# Refining a nanobody against a TIGR01244 family phosphatase

The starting design was a 114-residue nanobody, modelled against a TIGR01244 family phosphatase from Acetobacteraceae. All structures and outcomes were computed, not measured, with each effect judged by comparing predicted interfaces.

Target sequence: MTVSAQLSLDDFALLASQGVGLVINNRPDGEAIGQLTAADGKDAADRAGLAYRHIPVRLATLRPEEVDQFADAIDTAPGPVHAHCASGHRSALLWALSQIRRGRMSRQDASRWAQQHQVDLAAAFAWLDRQPT

Starting nanobody: QVQLVETGGGLVQPGGSLRLSCTASGFGISLYLMTWYRQAPGKQRELVAVIGVDGITTNYTDSVRGRFTISRDNTKNMVYLQMNSLKPEDTAVYYCNVLFRNSWGQGTQVTVSS

In silico complex, binder last:
Amino acid sequence: MTVSAQLSLDDFALLASQGVGLVINNRPDGEAIGQLTAADGKDAADRAGLAYRHIPVRLATLRPEEVDQFADAIDTAPGPVHAHCASGHRSALLWALSQIRRGRMSRQDASRWAQQHQVDLAAAFAWLDRQPT
Amino acid sequence: QVQLVETGGGLVQPGGSLRLSCTASGFGISLYLMTWYRQAPGKQRELVAVIGVDGITTNYTDSVRGRFTISRDNTKNMVYLQMNSLKPEDTAVYYCNVLFRNSWGQGTQVTVSS
Repeated sequence: MTVSAQLSLDDFALLASQGVGLVINNRPDGEAIGQLTAADGKDAADRAGLAYRHIPVRLATLRPEEVDQFADAIDTAPGPVHAHCASGHRSALLWALSQIRRGRMSRQDASRWAQQHQVDLAAAFAWLDRQPT
Repeated sequence: QVQLVETGGGLVQPGGSLRLSCTASGFGISLYLMTWYRQAPGKQRELVAVIGVDGITTNYTDSVRGRFTISRDNTKNMVYLQMNSLKPEDTAVYYCNVLFRNSWGQGTQVTVSS
């Protein structure tokens, strides 16, 4: 899986050339002036032959259903997954949370991954601590 | 803070070679598609090369295909561009970036002239 900042219309053909099969957009529409909407992103993905999912999240209000939708999107993808938000950070956190919730990584595994990749998982671990067991 | 620093540019004769380096700090590159762009005087910045996270899947603009090679070392947090058979048309400031990020370093000047 790869992550990025916000996509523009021309970026979808480039992702297709890299062998991406699915784009996941984790950014709510309207966060910034000039932001490509999910509707326009889907049209661009369709033209490039990419599958497209809009799973918008804000870390402050993140629900377990959204993490599970992200995990399902990855697991059923027709090829490699590219996820984006504003900077890529939310998408990276969603990936780690999805792997923990699916039992593929322990918290210790995620901490090692985060240190290696310089990803701050403090918000992700705080979120996990608030979830029912 | 997030930084990408390009080095290795210089003056070289046509047919020569240069190796550019990009050092990332403040984040890890391993989750990102990494890129080289260039901007010639009076022209728009153009994509030169892209490398996937596997370090194998690459794409190049047609004018450099077969002459330039992008590579990455995720353990050192670095990206490279090996430039062979340089032409005057390759003269530009070269920039390293995370794919689709709209913030740029200072770049490194490559000048190909006799």

Numbering is sequential along each chain and follows no antibody scheme. In the nanobody's CDR1, L31 formed a backbone-to-backbone hydrogen bond with target V3 and packed against V3 and W113. Nearby, S30 hydrogen-bonded to target H117, Y32 lay against V3, and L33 against T2.

In CDR2, V53 touched target T2, while V50, G52, T57 and N59 met the helix bearing L14, S17 and Q18. Framework L47 and CDR3 L99 rested on target L14, and CDR3 F100 covered L7, D11, L14 and L15.

Each trial introduced mutations into the incumbent, the best design up to that point, and was compared with it.

## Trial 1: T58A+F100L

T58A+F100L was predicted to be helpful and became the incumbent. CDR2 position 58 only grazed target Q18, whether as threonine or alanine. In CDR3, the smaller leucine kept contact with target L7 and D11 but exchanged L14 and L15 for the strand residue S4. That shift may have improved the fit, although the gain cannot be assigned to either mutation alone.

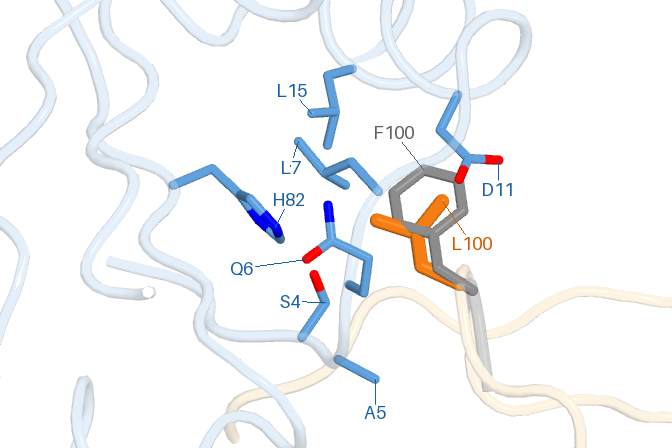
F100L near target S4, L7, D11 and L15, with the old side chain gray, the new one orange and target residues blue. Throughout, dashed lines are the polar contacts of just the one model drawn; the text counts only contacts that most of the models share.

## Trial 2: L99M

L99M, in CDR3, was predicted to be very harmful. The leucine had only brushed target S4 and L14, yet with methionine the nanobody could not be placed reliably. Such light contacts do not explain the loss; perhaps branched leucine supported the loop better than a flexible chain could.

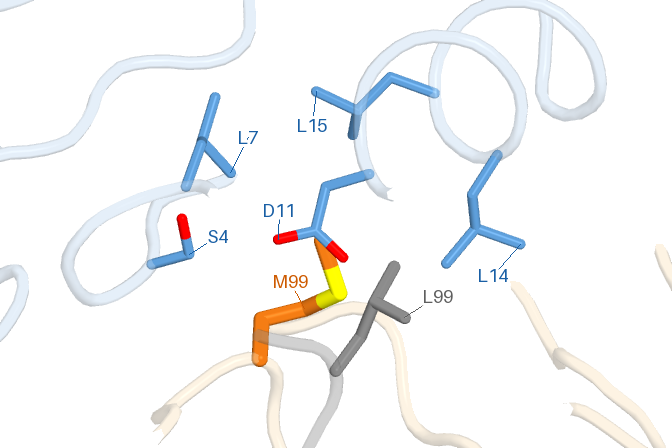
L99M with target S4, L7, D11, L14 and L15.

## Trial 3: L31M+L100F

The prediction for L31M+L100F was harmful. In CDR1, methionine preserved the backbone bond to target V3 and the packing on V3 and W113, but reached A92 in place of H117. The restored CDR3 phenylalanine left target S4 and returned to L14 and L15. Either change could have been responsible, and neither was kept.

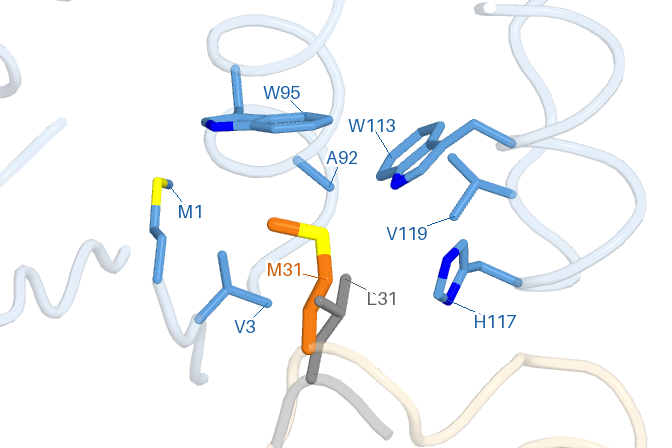
L31M among target V3, A92, W113 and H117.

## Trial 4: G28R

G28R was predicted to be strongly harmful. This CDR1 glycine lay at the margin of the interface, just reaching target H117 and Q118, and the arginine variant had no dependable binding orientation. A long, charged side chain may have lacked room, or the loop may have needed a backbone conformation that glycine adopts most easily.

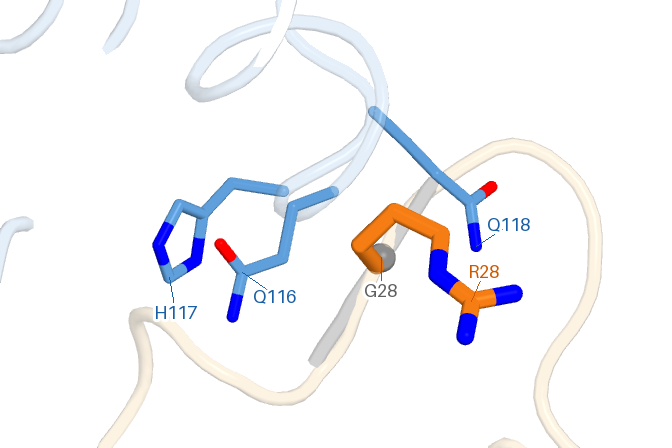
G28R overlaid on the earlier pose, beside target Q116, H117 and Q118.

## Trial 5: N59Q

Lengthening a CDR2 side chain with N59Q was predicted to be harmful. Asparagine had hydrogen-bonded to both the backbone and side chain of target S17. Glutamine still packed there but lost the bonds. Hydrogen bonds depend on distance and angle, so the extra methylene probably carried the same amide group out of position.

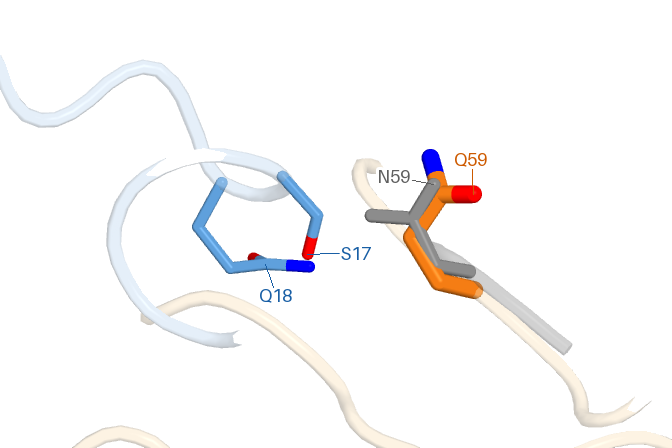
N59Q beside target S17 and Q18.

## Trial 6: L31G+A58D

Together, L31G+A58D were predicted to be very harmful, leaving the complex without a trustworthy arrangement. Glycine removed the CDR1 side chain that had packed on target V3, W113 and H117, while aspartate added a charge in CDR2 near target Q18. Lost hydrophobic packing is a plausible cause, but the two effects were not separated.

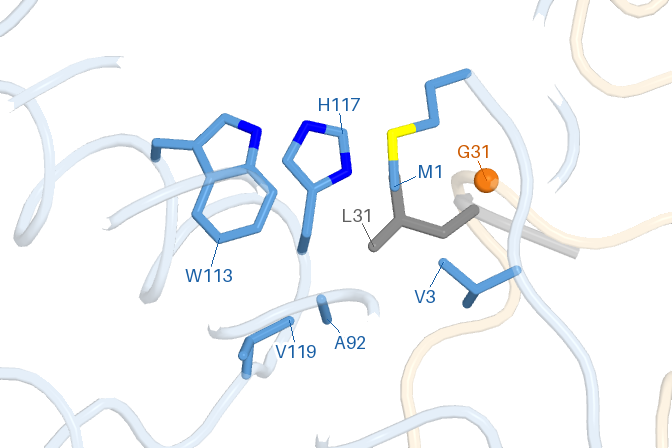
L31G superimposed on the earlier pose, with target V3, W113 and H117.

## Trial 7: L100V

L100V was predicted to be helpful and was carried forward. CDR3 leucine had touched target S4, L7 and D11; valine gave up D11 and lay along S4, A5, Q6 and L7. The neighboring nanobody residue L99 also gained packing on target L15. The shorter side chain apparently let the loop settle more snugly, showing how a smaller residue can improve the fit around it.

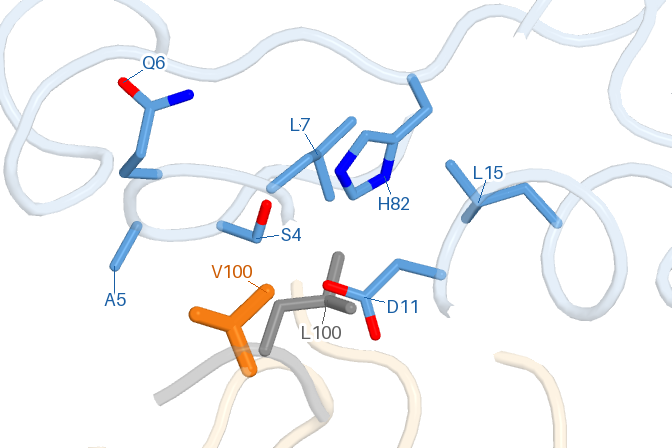
L100V alongside target S4, A5, Q6, L7 and D11.

## Trial 8: L31H

For L31H, the predicted effect was severely harmful. No reliable binding mode replaced the one in which CDR1 leucine met target V3, W113 and H117. Histidine's flat, polar ring was probably a poor match for this largely nonpolar site.

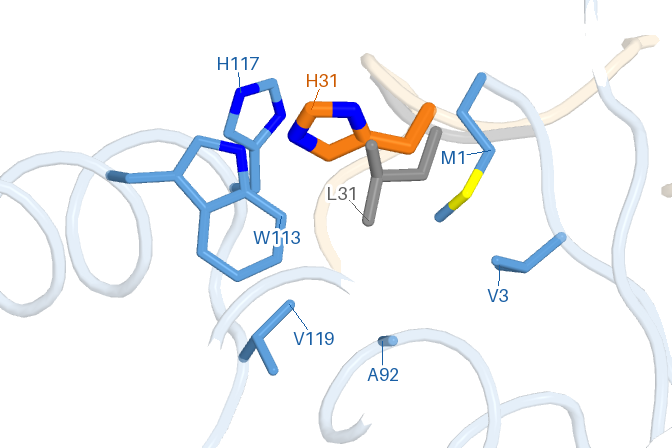
L31H placed on the earlier pose, near target V3, W113 and H117.

## Trial 9: Y32V

Y32V was predicted to be helpful, giving a new incumbent that also retained A58 and V100. Both tyrosine and valine at this CDR1 position packed on target V3, so the contacts do not account for the gain. One possibility is that valine, which favors extended backbones, suited a position next to the pairing between nanobody L31 and the target strand.

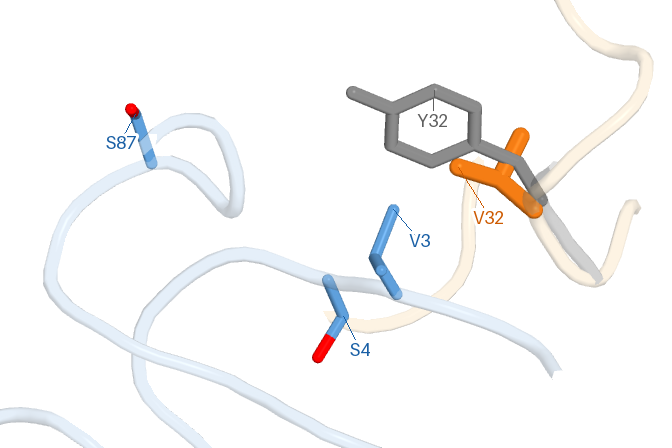
Y32V with target V3, S4 and S87.

## Trial 10: V53F

Enlarging a CDR2 residue through V53F was predicted to be very harmful. Valine had rested on target T2, whereas the phenylalanine variant could not be positioned with confidence. The space beside the target's first strand may have been too tight for an aromatic ring.

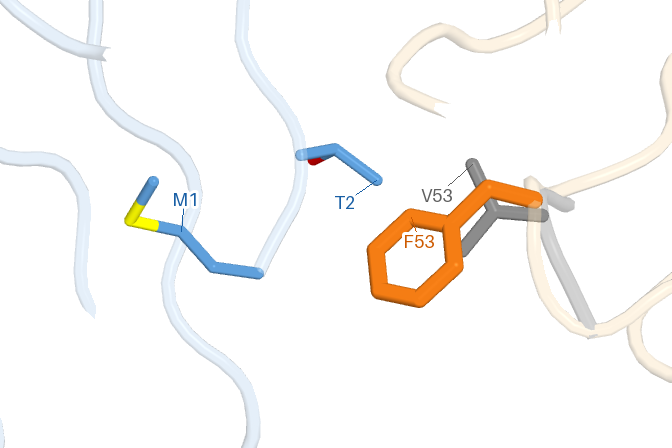
V53F overlaid on the earlier pose, next to target M1 and T2.

## Trial 11: L31D

L31D, too, was predicted to be strongly harmful, and no convincing complex emerged. The mutation replaced the CDR1 leucine packed against target V3, W113 and H117 with a short, charged group. Burying a carboxylate there would probably cost favorable interactions with water while supplying little hydrophobic contact.

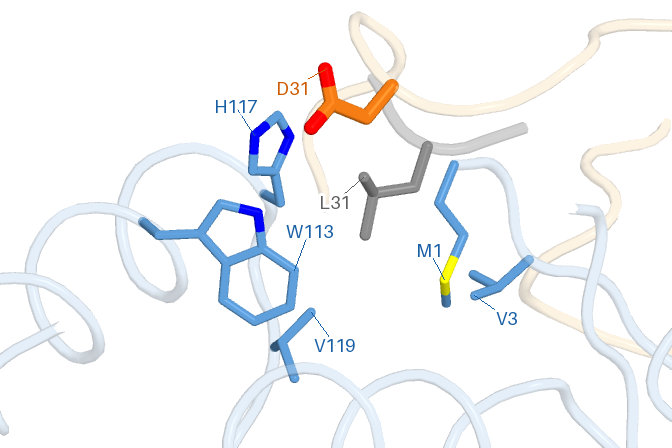
L31D near target V3, W113 and H117.

## Trial 12: L31I

The conservative mutation L31I was predicted to be very harmful. Isoleucine kept CDR1's backbone bond to target V3 and its packing on V3 and W113, but lost H117. In CDR2, nanobody T57 also lost a backbone hydrogen bond to target Q18. Moving the side-chain branch closer to the backbone may have shifted the whole nanobody, which suggests that this site required leucine's shape as well as its hydrophobicity.

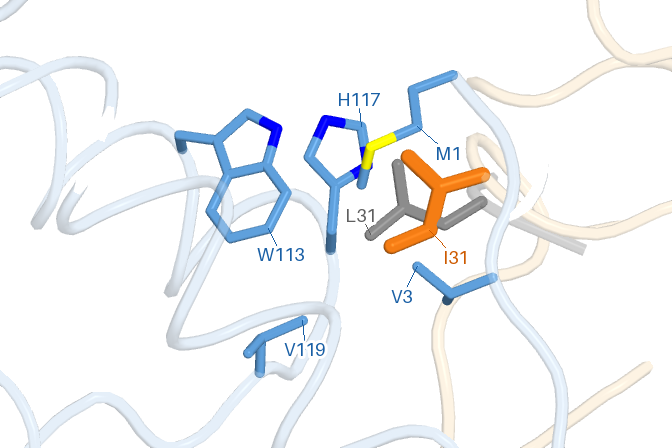
L31I against target V3, W113 and H117.

## Trial 13: G28L

G28L was predicted to be severely harmful. With leucine replacing the CDR1 glycine near target H117 and Q118, the nanobody's placement became uncertain. Since charged arginine had fared similarly, limited space or backbone geometry is a likelier explanation than charge.

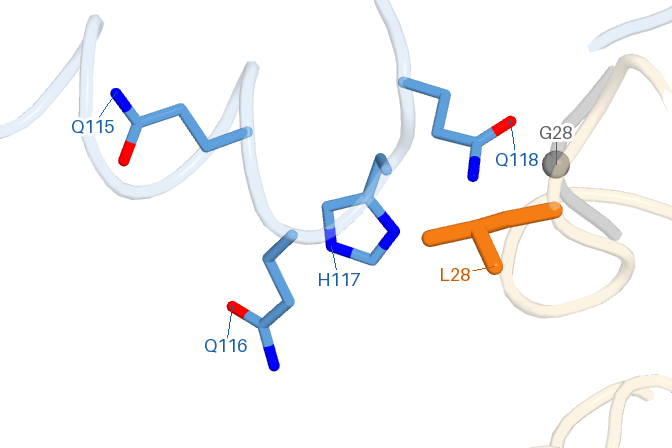
G28L beside target Q115, Q116, H117 and Q118.

## Trial 14: L33V

L33V was predicted to be harmless, with no clear gain, so the incumbent stayed. By this stage CDR1 L33 packed on target Q18. Valine touched T2 instead, and nanobody V32 lost its contact with target V3. The position seemed to accommodate either aliphatic residue through a local rearrangement.

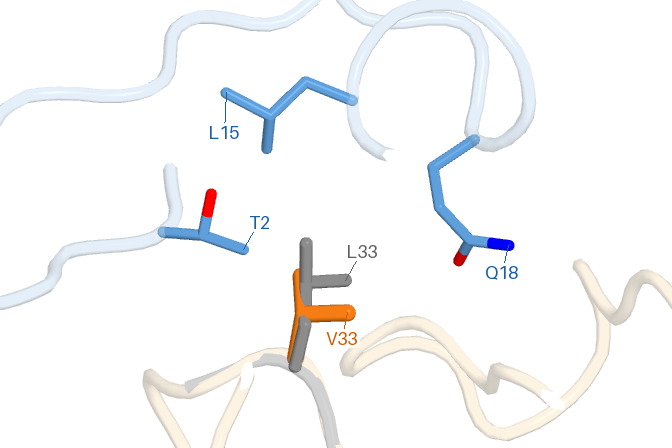
L33V with target T2, L15 and Q18.

## Trial 15: L33N+I51L

The pair L33N+I51L was predicted to be very harmful and yielded no credible orientation. CDR1 L33 had packed on target Q18, which CDR2 I51 only skimmed. Asparagine may have been too polar for the first position, or leucine may have altered the support for CDR2; this trial could not distinguish them.

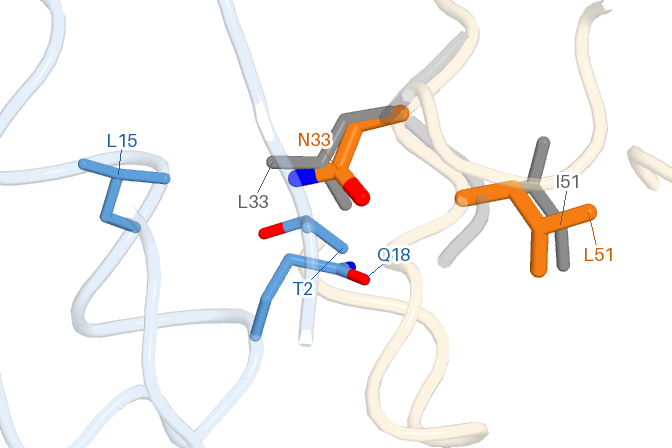
L33N+I51L laid onto the earlier pose, near target T2, L15 and Q18.

## Trial 16: I51N+V100N

I51N+V100N was predicted to be harmful. CDR2 position 51 remained barely in contact with target Q18. In CDR3, asparagine replaced valine's packing along target S4 to L7 with hydrogen bonds to D11 and the backbone of Q6. Meanwhile, nanobody L99 lost target L14 and L15, and T57 lost its backbone bond to Q18. The new polar contacts apparently did not repay these losses, though neither mutation can be blamed alone.

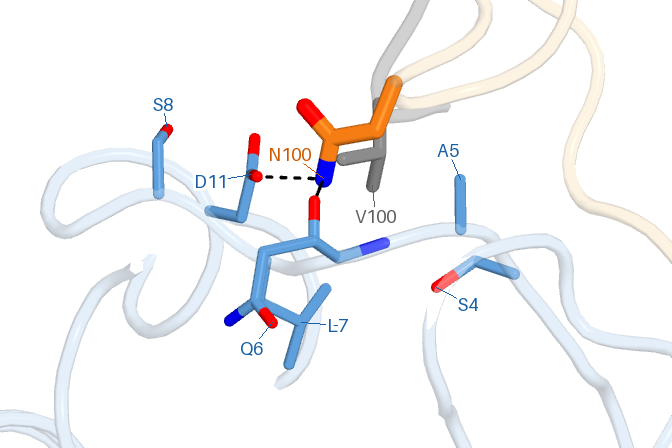
V100N near target S4, Q6, L7 and D11.

## Trial 17: I51F

A strongly harmful effect was predicted for I51F, which left the binding mode unresolved. The isoleucine's faint contact with target Q18 does not explain this. Position 51 commonly faces into a nanobody's core, so a bulky ring may have distorted CDR2 from beneath.

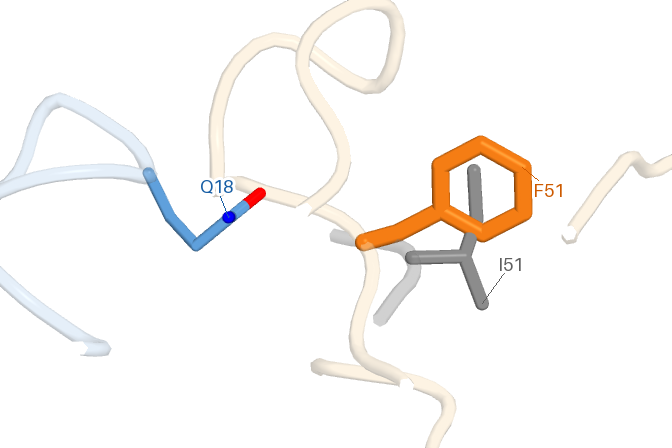
I51F beside target Q18.

## The final design

The best design was the incumbent from trial 9, carrying Y32V+T58A+F100V relative to the start. Its predicted interface was far better than the original, though modelled with only moderate confidence.

Final nanobody: QVQLVETGGGLVQPGGSLRLSCTASGFGISLVLMTWYRQAPGKQRELVAVIGVDGITANYTDSVRGRFTISRDNTKNMVYLQMNSLKPEDTAVYYCNVLVRNSWGQGTQVTVSS

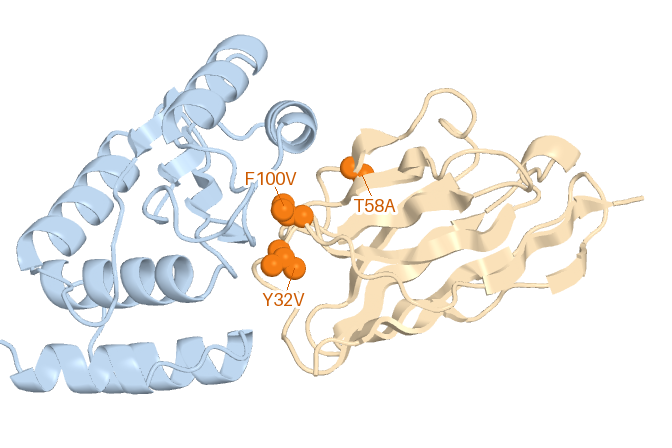
The final complex, with the target pale blue, the nanobody pale orange and side chains that differ from the start as orange spheres.

## What this target wants from a binder

The predictions favored leucine at nanobody position 31, pairing its backbone with target V3 and packing against V3, W113 and H117, with S30 hydrogen-bonded to H117. Compact hydrophobic residues suited the target's first strand and following loop: V53 against T2, V32 against V3, and V100 along S4 to L7.

On the target helix, the favored design placed nanobody L47 and L99 on the hydrophobic L14 and L15 patch. Nanobody N59 supplied a short amide for target S17 and Q18, while G52 and T57 made backbone hydrogen bonds to Q18. L33 and V50 also packed on Q18, and valine was tolerated at 33.

The predictions argued against replacing nanobody L31, even with isoleucine, and against large residues at 28, phenylalanine at 51 or 53, methionine at 99 and glutamine at 59. They also suggested caution about trading packing for new hydrogen bonds, and about assuming that a residue with little target contact is free to change.